# Adenosylcobinamide kinase and a small helical binder: a walk along the interface

Our target is adenosylcobinamide kinase from Bacillota, an enzyme of cobalamin (vitamin B12) biosynthesis; the chain here may be one domain of it. The binder is an 84-residue miniprotein. Every structure and every outcome I describe is computed, and no laboratory affinity measurement stands behind any of them.

Target sequence: MAKNRGKMIFITGGARSGKSSWAEKLAANFGGKVTYIATCIPGDEEMVERVARHQARRPAEWQTIEEAHHPAQIIQRLDEPGRVFLLDCLTILLSNRLLAMEPVDREKRILNEVMELARISYDSLATVIIVSNEVGLGIVPGDPLSREYRDIIGRANQIVADYADKAYLCVAGIPVELKALAAKMDGPLSP

Starting binder sequence: GEMEEARRYSIIIFALLYLEGDFTHEEARVFFEQIKNPDEEARRLMLELMRGVKSGRMTYRQQRELMRELVRVFREQDEERRRQ

Predicted complex (target, then binder):
């Protein structure tokens, strides 16, 4: 009963880190039907090329669903064993949500939506791969709104990574699984 | 109003593209300085970006291209204001 859920995988990294390539490789490697959830409309040429590349090398069926605001609903609707969701990406999703909301408590409301997405992804019978950006080393320009966005991304990444079975940081094309290396608070030096 | 909303769209889309490595730190400095008082051409591009994004039909590539044009306009605006 408790062993029926799929894997939840979080992937983050900077620009040109290889995070998208790693995510695509993982999705293809799980086999089965891959559902690519695009949070922004990709160009038609890019999507055609992506599908052809994966079908030619690994004949798993890929579908694309465009969902800018509520990808958790897609995961719930299509949840089944053997399916693989690839959410690309959390960063763009958060920009869509931030722009769509009035300022009152919007950070808290957005983070509650992220918590729900993470919970649904974790409980899914399918494998769920979520791609995001690392923001800890960037210099944030001096506008309060851009700082709010950066802070929301950072907190959302923590929420999603906490739920995930595996969390990868991609650097220079090298994926590192962070939870296997994470420091632990369970020794003689802990409180 | 609509111009304040367009400003918010411009800021968030720029921040997203900056995180993706599409702009330099100097371009970010100019963007955030000049967006405080955009000229007529910049205001037109900001409204176009906002309306495009809200329509749900503007691709990521199109957003990036429009933002590159806005940054170019802000750089010209910056240069003109420094000469005065």

The site on the target mixes greasy and polar surface. Helices supply T91, I92, S95, L98, L99, L145 and Y149, with charged E45, E46 and R150 nearby. Loops add C40, I41 and P42 on one side, and N133, V135, I139, P141 and D143 on another.

In the starting model, the binder's helix 1 does most of the work. Its I12 sits among the target's S95, L98, L99, L145 and Y149, and its L16 lies against T91, I92 and Y149. From helix 2, F32 meets P141, D143 and S146. T59 and Y60 cover the C40 to P42 loop. Each round makes two mutations in the best design so far, which I call the parent.

## Along helix 1 and across to helix 4

Round one makes Y9M and Y18I, both in helix 1. With these mutations, binding to the target is likely to be far poorer, so the parent stays. In the parent, Y9 rests on the target's L99, while Y18 only grazes I139. The variant's model gives no trustworthy placement, so its new contacts can't be read, and nothing tells us which mutation matters more.

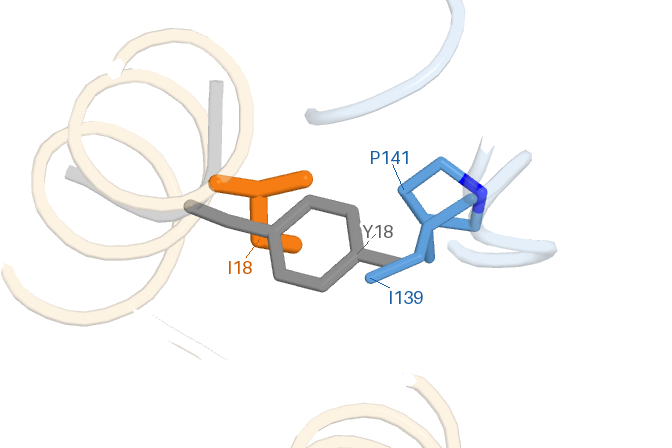
Close-up of Y18I beside the target's I139 and P141, with the old side chain in gray, the new one in orange and the target's residues in blue. Only one of the repeated predictions is pictured each time, with dashes for its possible hydrogen bonds; the text counts only contacts that most of the models share.

Next come R61Y and Q63H, in helix 4. Modelled in complex with the target, this variant is seemingly a far weaker binder, and the parent is kept. R61 had a slight contact with the target's E46, and Q63 a slight one with C40. Neither replacement holds a lasting contact. R61Y also removes a positive charge near an acidic residue, which may hurt, though such faint contacts hardly account for so large a drop.

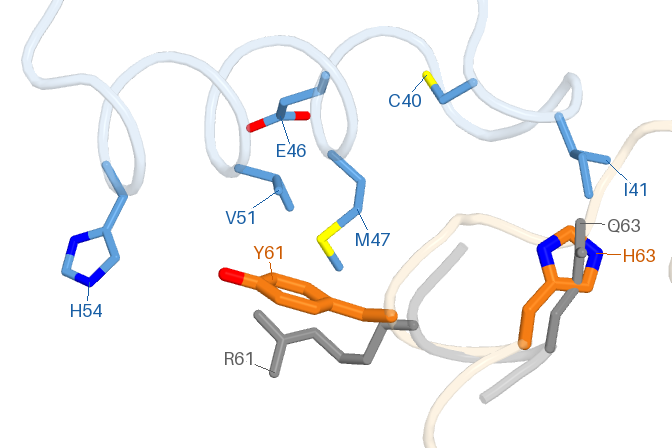
Close-up of R61Y and Q63H near the target's C40, I41 and E46.

The third round pairs R8V with Y9W. This variant binds the target much worse, probably, and goes no further. The parent's R8 lies along the target's L145, and Y9 again covers L99. Valine is much shorter than arginine, so V8 may give up reach toward L145. Tryptophan keeps an aromatic ring at position 9, but the model is too uncertain to show where it goes.

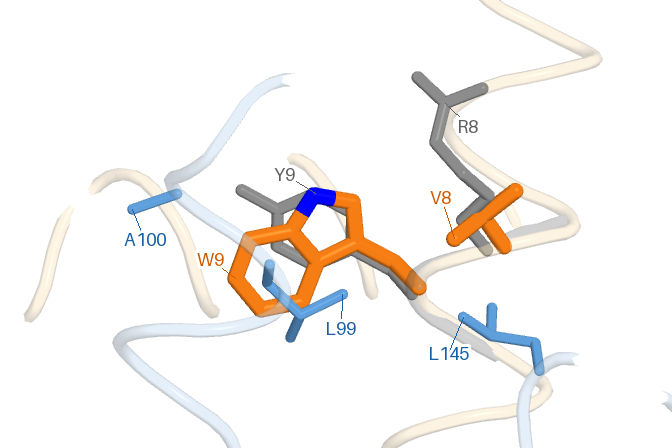
Close-up of R8V and Y9W near the target's L99 and L145, with the variant laid onto the earlier design's pose.

## The middle of helix 1 and the loop after it

Now A15G, in helix 1, and G21E, in the loop that follows. With this pair, predicted binding comes out about equal to the parent's, so the parent remains. A15 packed against the target's Y149; G15, with no side chain, just brushes it. Meanwhile the binder's E21 settles on the target's A15 and forms a salt bridge with R16, as opposite charges can. Perhaps the gain and the loss offset each other.

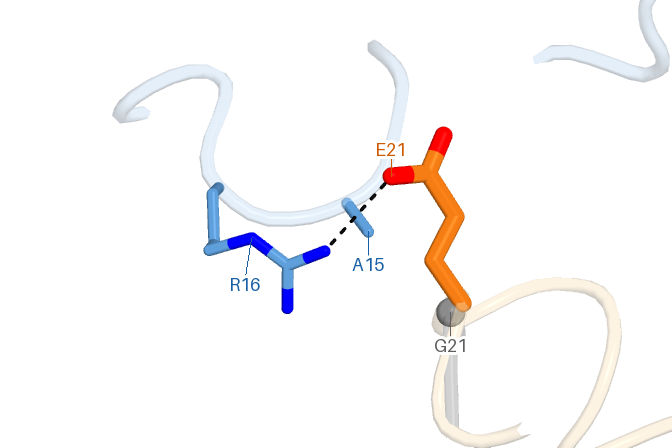
Close-up of G21E near the target's A15 and R16.

The following round tries I11M and E20Y. As for this pair, the binder is predicted to end up binding far worse, and the parent holds. I11 had touched the target's D143, L145 and S146, and E20 had hydrogen-bonded to N133. The variant yields no dependable pose. Tyrosine lacks glutamate's charge and is bulkier, which may not suit the spot by N133, but I11M could be just as much to blame.

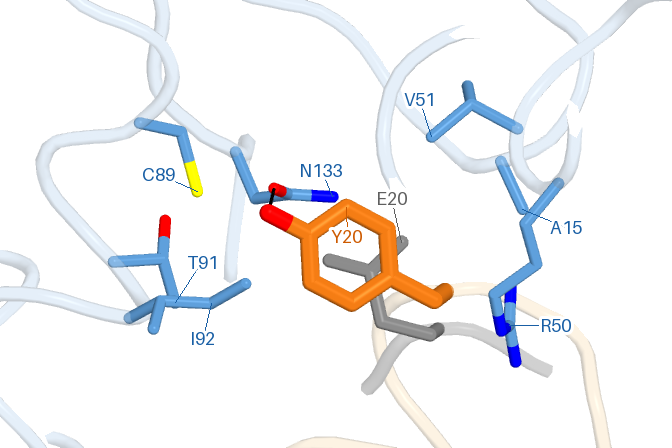
Close-up of E20Y near the target's N133, T91 and C89.

Then Y9H and A15S, both in helix 1. If these are made, binding is likely to be better, and the variant becomes the new parent. H9 keeps the contact with the target's L99. S15 keeps Y149 and adds a hydrogen bond to S146. Serine is nearly as small as alanine but carries a hydroxyl, which plausibly explains the added bond. H25, itself unchanged, now packs on I139. The two mutations share the credit, since they were never separated.

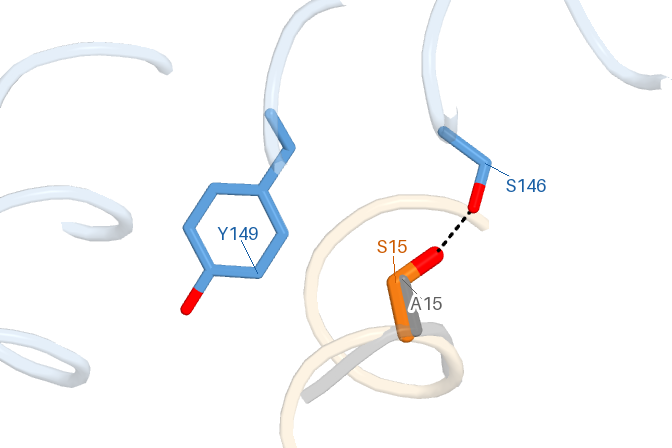
Close-up of A15S near the target's S146 and Y149.

## The end of helix 1, helix 2 and the loop near helix 4

On the new parent, we make L19E in helix 1 and G56F in a loop. The modelled variant is seemingly a far weaker binder, and it is dropped. L19 had packed on the target's V135. E19 loses that, though it gains a salt bridge with R150 and its backbone hydrogen-bonds to N133. F56 lands on I41 and A68, while T59 lets go of P42. A charged side chain is a poor substitute for a greasy one against valine, which may be part of the cost. Notice that new contacts alone don't guarantee a better prediction.

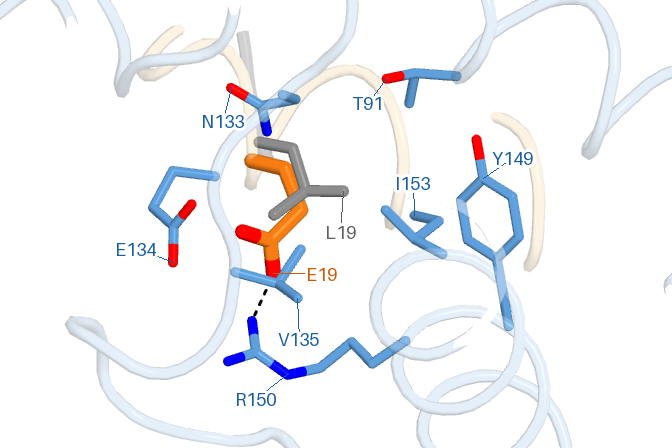
Close-up of L19E near the target's V135, R150 and N133.

Here the mutations are L16I in helix 1 and H25V in helix 2. The variant binds the target much worse, probably, so the parent stands. L16 touched the target's T91, I92 and Y149; I16 keeps only Y149 and picks up S95. V25 has no lasting contact where H25 met I139, and Y18 loses P141. Leucine and isoleucine are equally greasy, so at position 16 shape may be what counts.

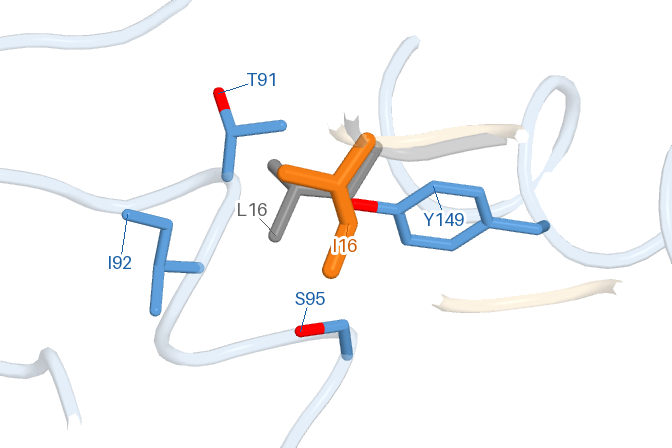
Close-up of L16I near the target's T91, I92, S95 and Y149.

Next, I11M returns, this time with Y60V in helix 4. With them, predicted binding comes out far weaker than the parent's, and the parent is retained. Y60 packs on the target's C40 and I92, and its backbone hydrogen-bonds to the backbone of I41. Valine is smaller and has no ring, so it likely covers less of that surface. The model is too unsure to show what V60 or M11 actually does.

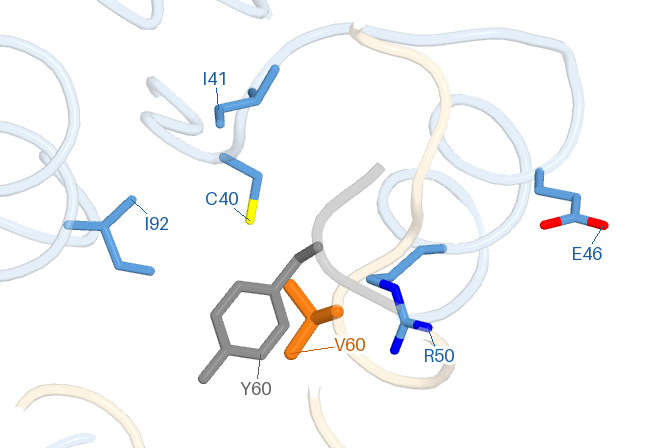
Close-up of Y60V near the target's C40, I41 and I92.

## Helix 1 against the target's polar rim

This round brings I13W and E20D, both in helix 1. As for the pair, the binder is predicted to end up binding worse, and it isn't carried forward. W13 moves onto the target's C40, where I13 had only a slight contact with L99. D20 keeps the hydrogen bond to N133 but loses the salt bridge E20 made with K19. Aspartate has the same charge on a shorter side chain, so reach may be the issue. Elsewhere, R61 loses its salt bridge with E45.

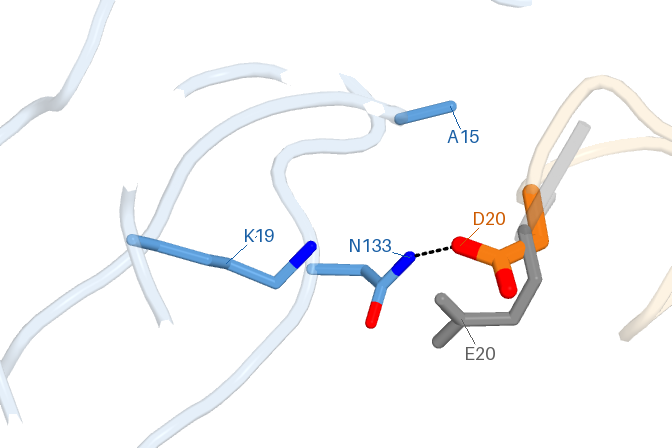
Close-up of E20D near the target's K19 and N133.

Now I11P is combined with G21E. If these are made, binding is likely to be far poorer, so the parent survives. I11's contacts with the target's D143, L145 and S146 can't be traced in the variant, because no reliable pose emerges. Proline tends to disrupt helices, and position 11 is inside one. G21E came out about even earlier, alongside A15G, so I11P is the stronger suspect, though the parent has changed since.

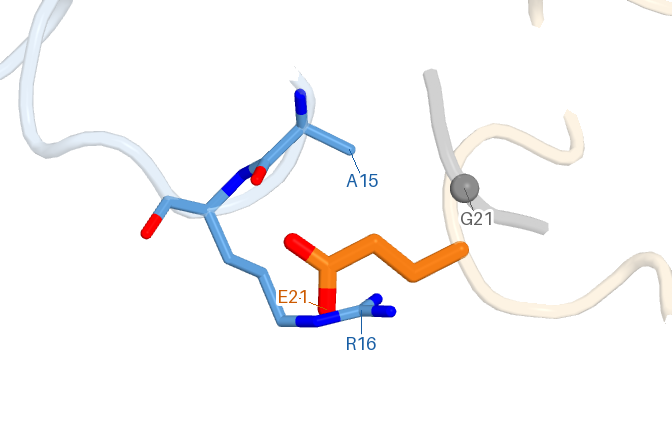
Close-up of G21E near the target's A15 and R16, with the variant laid onto the earlier design's pose.

We turn to L16M in helix 1 and A28Q in helix 2. Modelled with the target, this variant is seemingly a stronger binder, and it becomes the parent. M16 holds the target's I92 and Y149, trading T91 for S95. Q28 packs on P141 and hydrogen-bonds to R150, where A28 had no lasting contact. Glutamine is longer and polar, which fits that gain. L19's backbone now hydrogen-bonds to N133, while Y18 loses P141 and E20 loses its bond to N133. Again, the pair shares the credit.

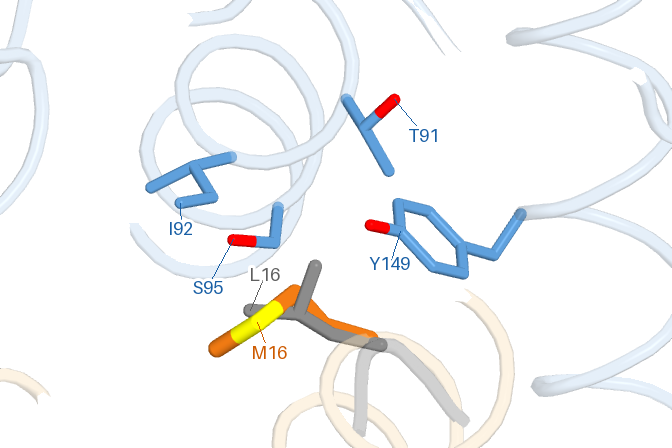
Close-up of L16M near the target's I92, S95 and Y149.

## The greasy center and its surroundings

With that parent in place, we make I12L and Q28S. The variant binds the target much worse, probably, and is set aside. L12 keeps the target's L98, L99, L145 and Y149 but loses S95. S28 has no lasting contact, so both P141 and the R150 hydrogen bond are gone. Serine is polar like glutamine but much shorter, and probably can't reach as far.

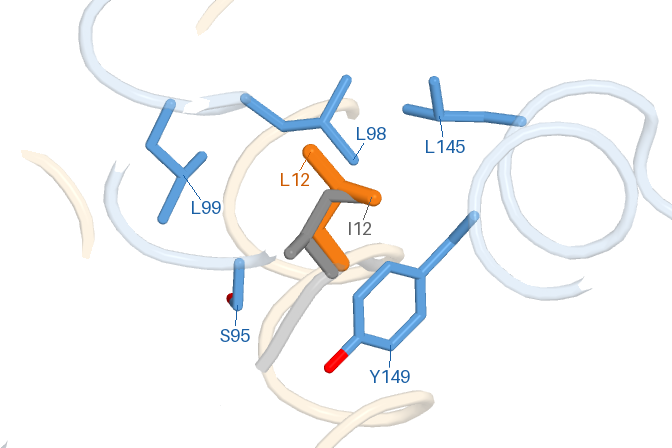
Close-up of I12L near the target's S95, L98, L99, L145 and Y149.

I12L comes back, now with R57L in a loop. Here predicted binding comes out weaker than the parent's, and the parent stays. L12 shows the same pattern, losing only S95. L57, like R57, barely reaches the target's I41. E20 regains its bond to N133, but I13 loses L99. Leucine is as greasy as isoleucine, so a difference in shape may matter at position 12, though R57L could contribute.

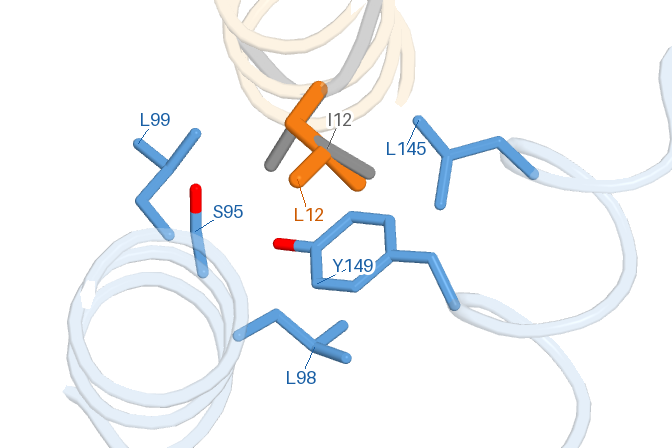
Close-up of I12L near the target's S95, L98 and L99, in the variant that also carries R57L.

Then E20F in helix 1 with Q63Y in helix 4. As for these, the binder is predicted to end up binding about as well as before, so the parent is unchanged. F20 packs on the target's C89, T91, I92 and N133, where E20 had only light contacts, and Y63 packs on C40. Against that, M16 loses S95, and Y60 loses C40 and I92. The larger aromatic surfaces may simply be paid for by those losses.

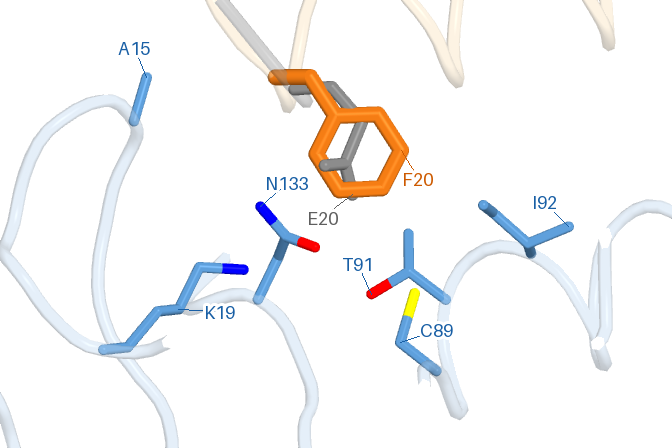
Close-up of E20F near the target's C89, T91, I92 and N133.

The last round makes I12S and T59V. If they are made, binding is likely to be far poorer, and the parent keeps its place. I12 sits among the target's leucines, and T59 lies on I41, P42 and G43. The variant's pose can't be trusted, so its contacts stay unknown. Serine is small and polar, a likely mismatch for that greasy patch.

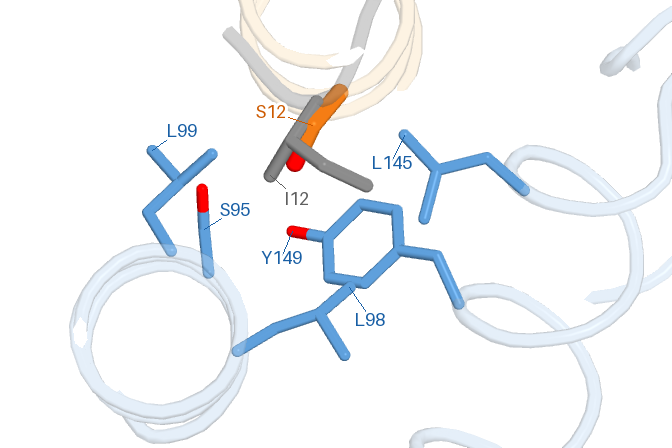
Close-up of I12S near the target's L98, L99, L145 and Y149.

The overall best is therefore the parent from the L16M and A28Q round, which also carries Y9H and A15S. It is predicted to bind far better than the starting design.

Final binder sequence: GEMEEARRHSIIIFSMLYLEGDFTHEEQRVFFEQIKNPDEEARRLMLELMRGVKSGRMTYRQQRELMRELVRVFREQDEERRRQ

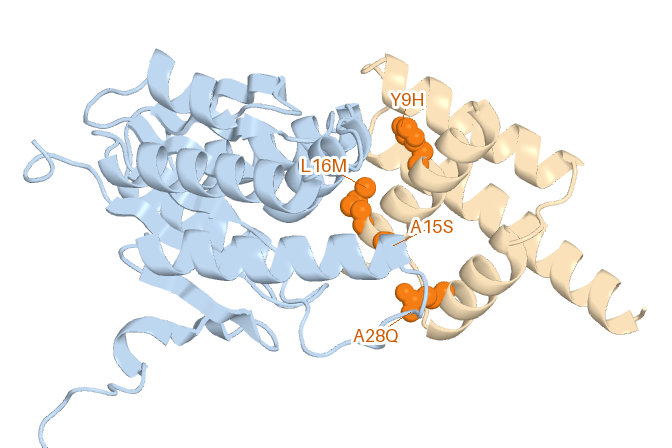
The whole final complex, with the target in pale blue, the binder in pale orange and the side chains that differ from the start as orange spheres.

## What this target wants from a binder

The predictions favor a greasy helix 1 laid against the target's L98, L99, L145 and Y149. Isoleucine is the safest choice at positions 11 and 12: methionine or proline at 11, and leucine or serine at 12, appear only in pairs that fare worse. At 16, a long, flexible methionine belongs to a winning pair, while isoleucine belongs to a losing one. At 19, leucine suits V135 better than glutamate seems to.

Small polar touches also look useful. Serine at 15 can bond to S146 without crowding Y149, and glutamine at 28 can reach P141 and R150. Histidine at 9 still covers L99, whereas methionine and tryptophan there sit in losing pairs. Near the C40 to P42 loop, keeping Y60 and T59 is the cautious choice.

Position 20 is less clear: phenylalanine comes out even, but aspartate and tyrosine sit in losing pairs. What to avoid is proline within helix 1, and charge or small polar groups where the target is greasy. Since every round changes two residues, treat each of these as a lead to test one mutation at a time.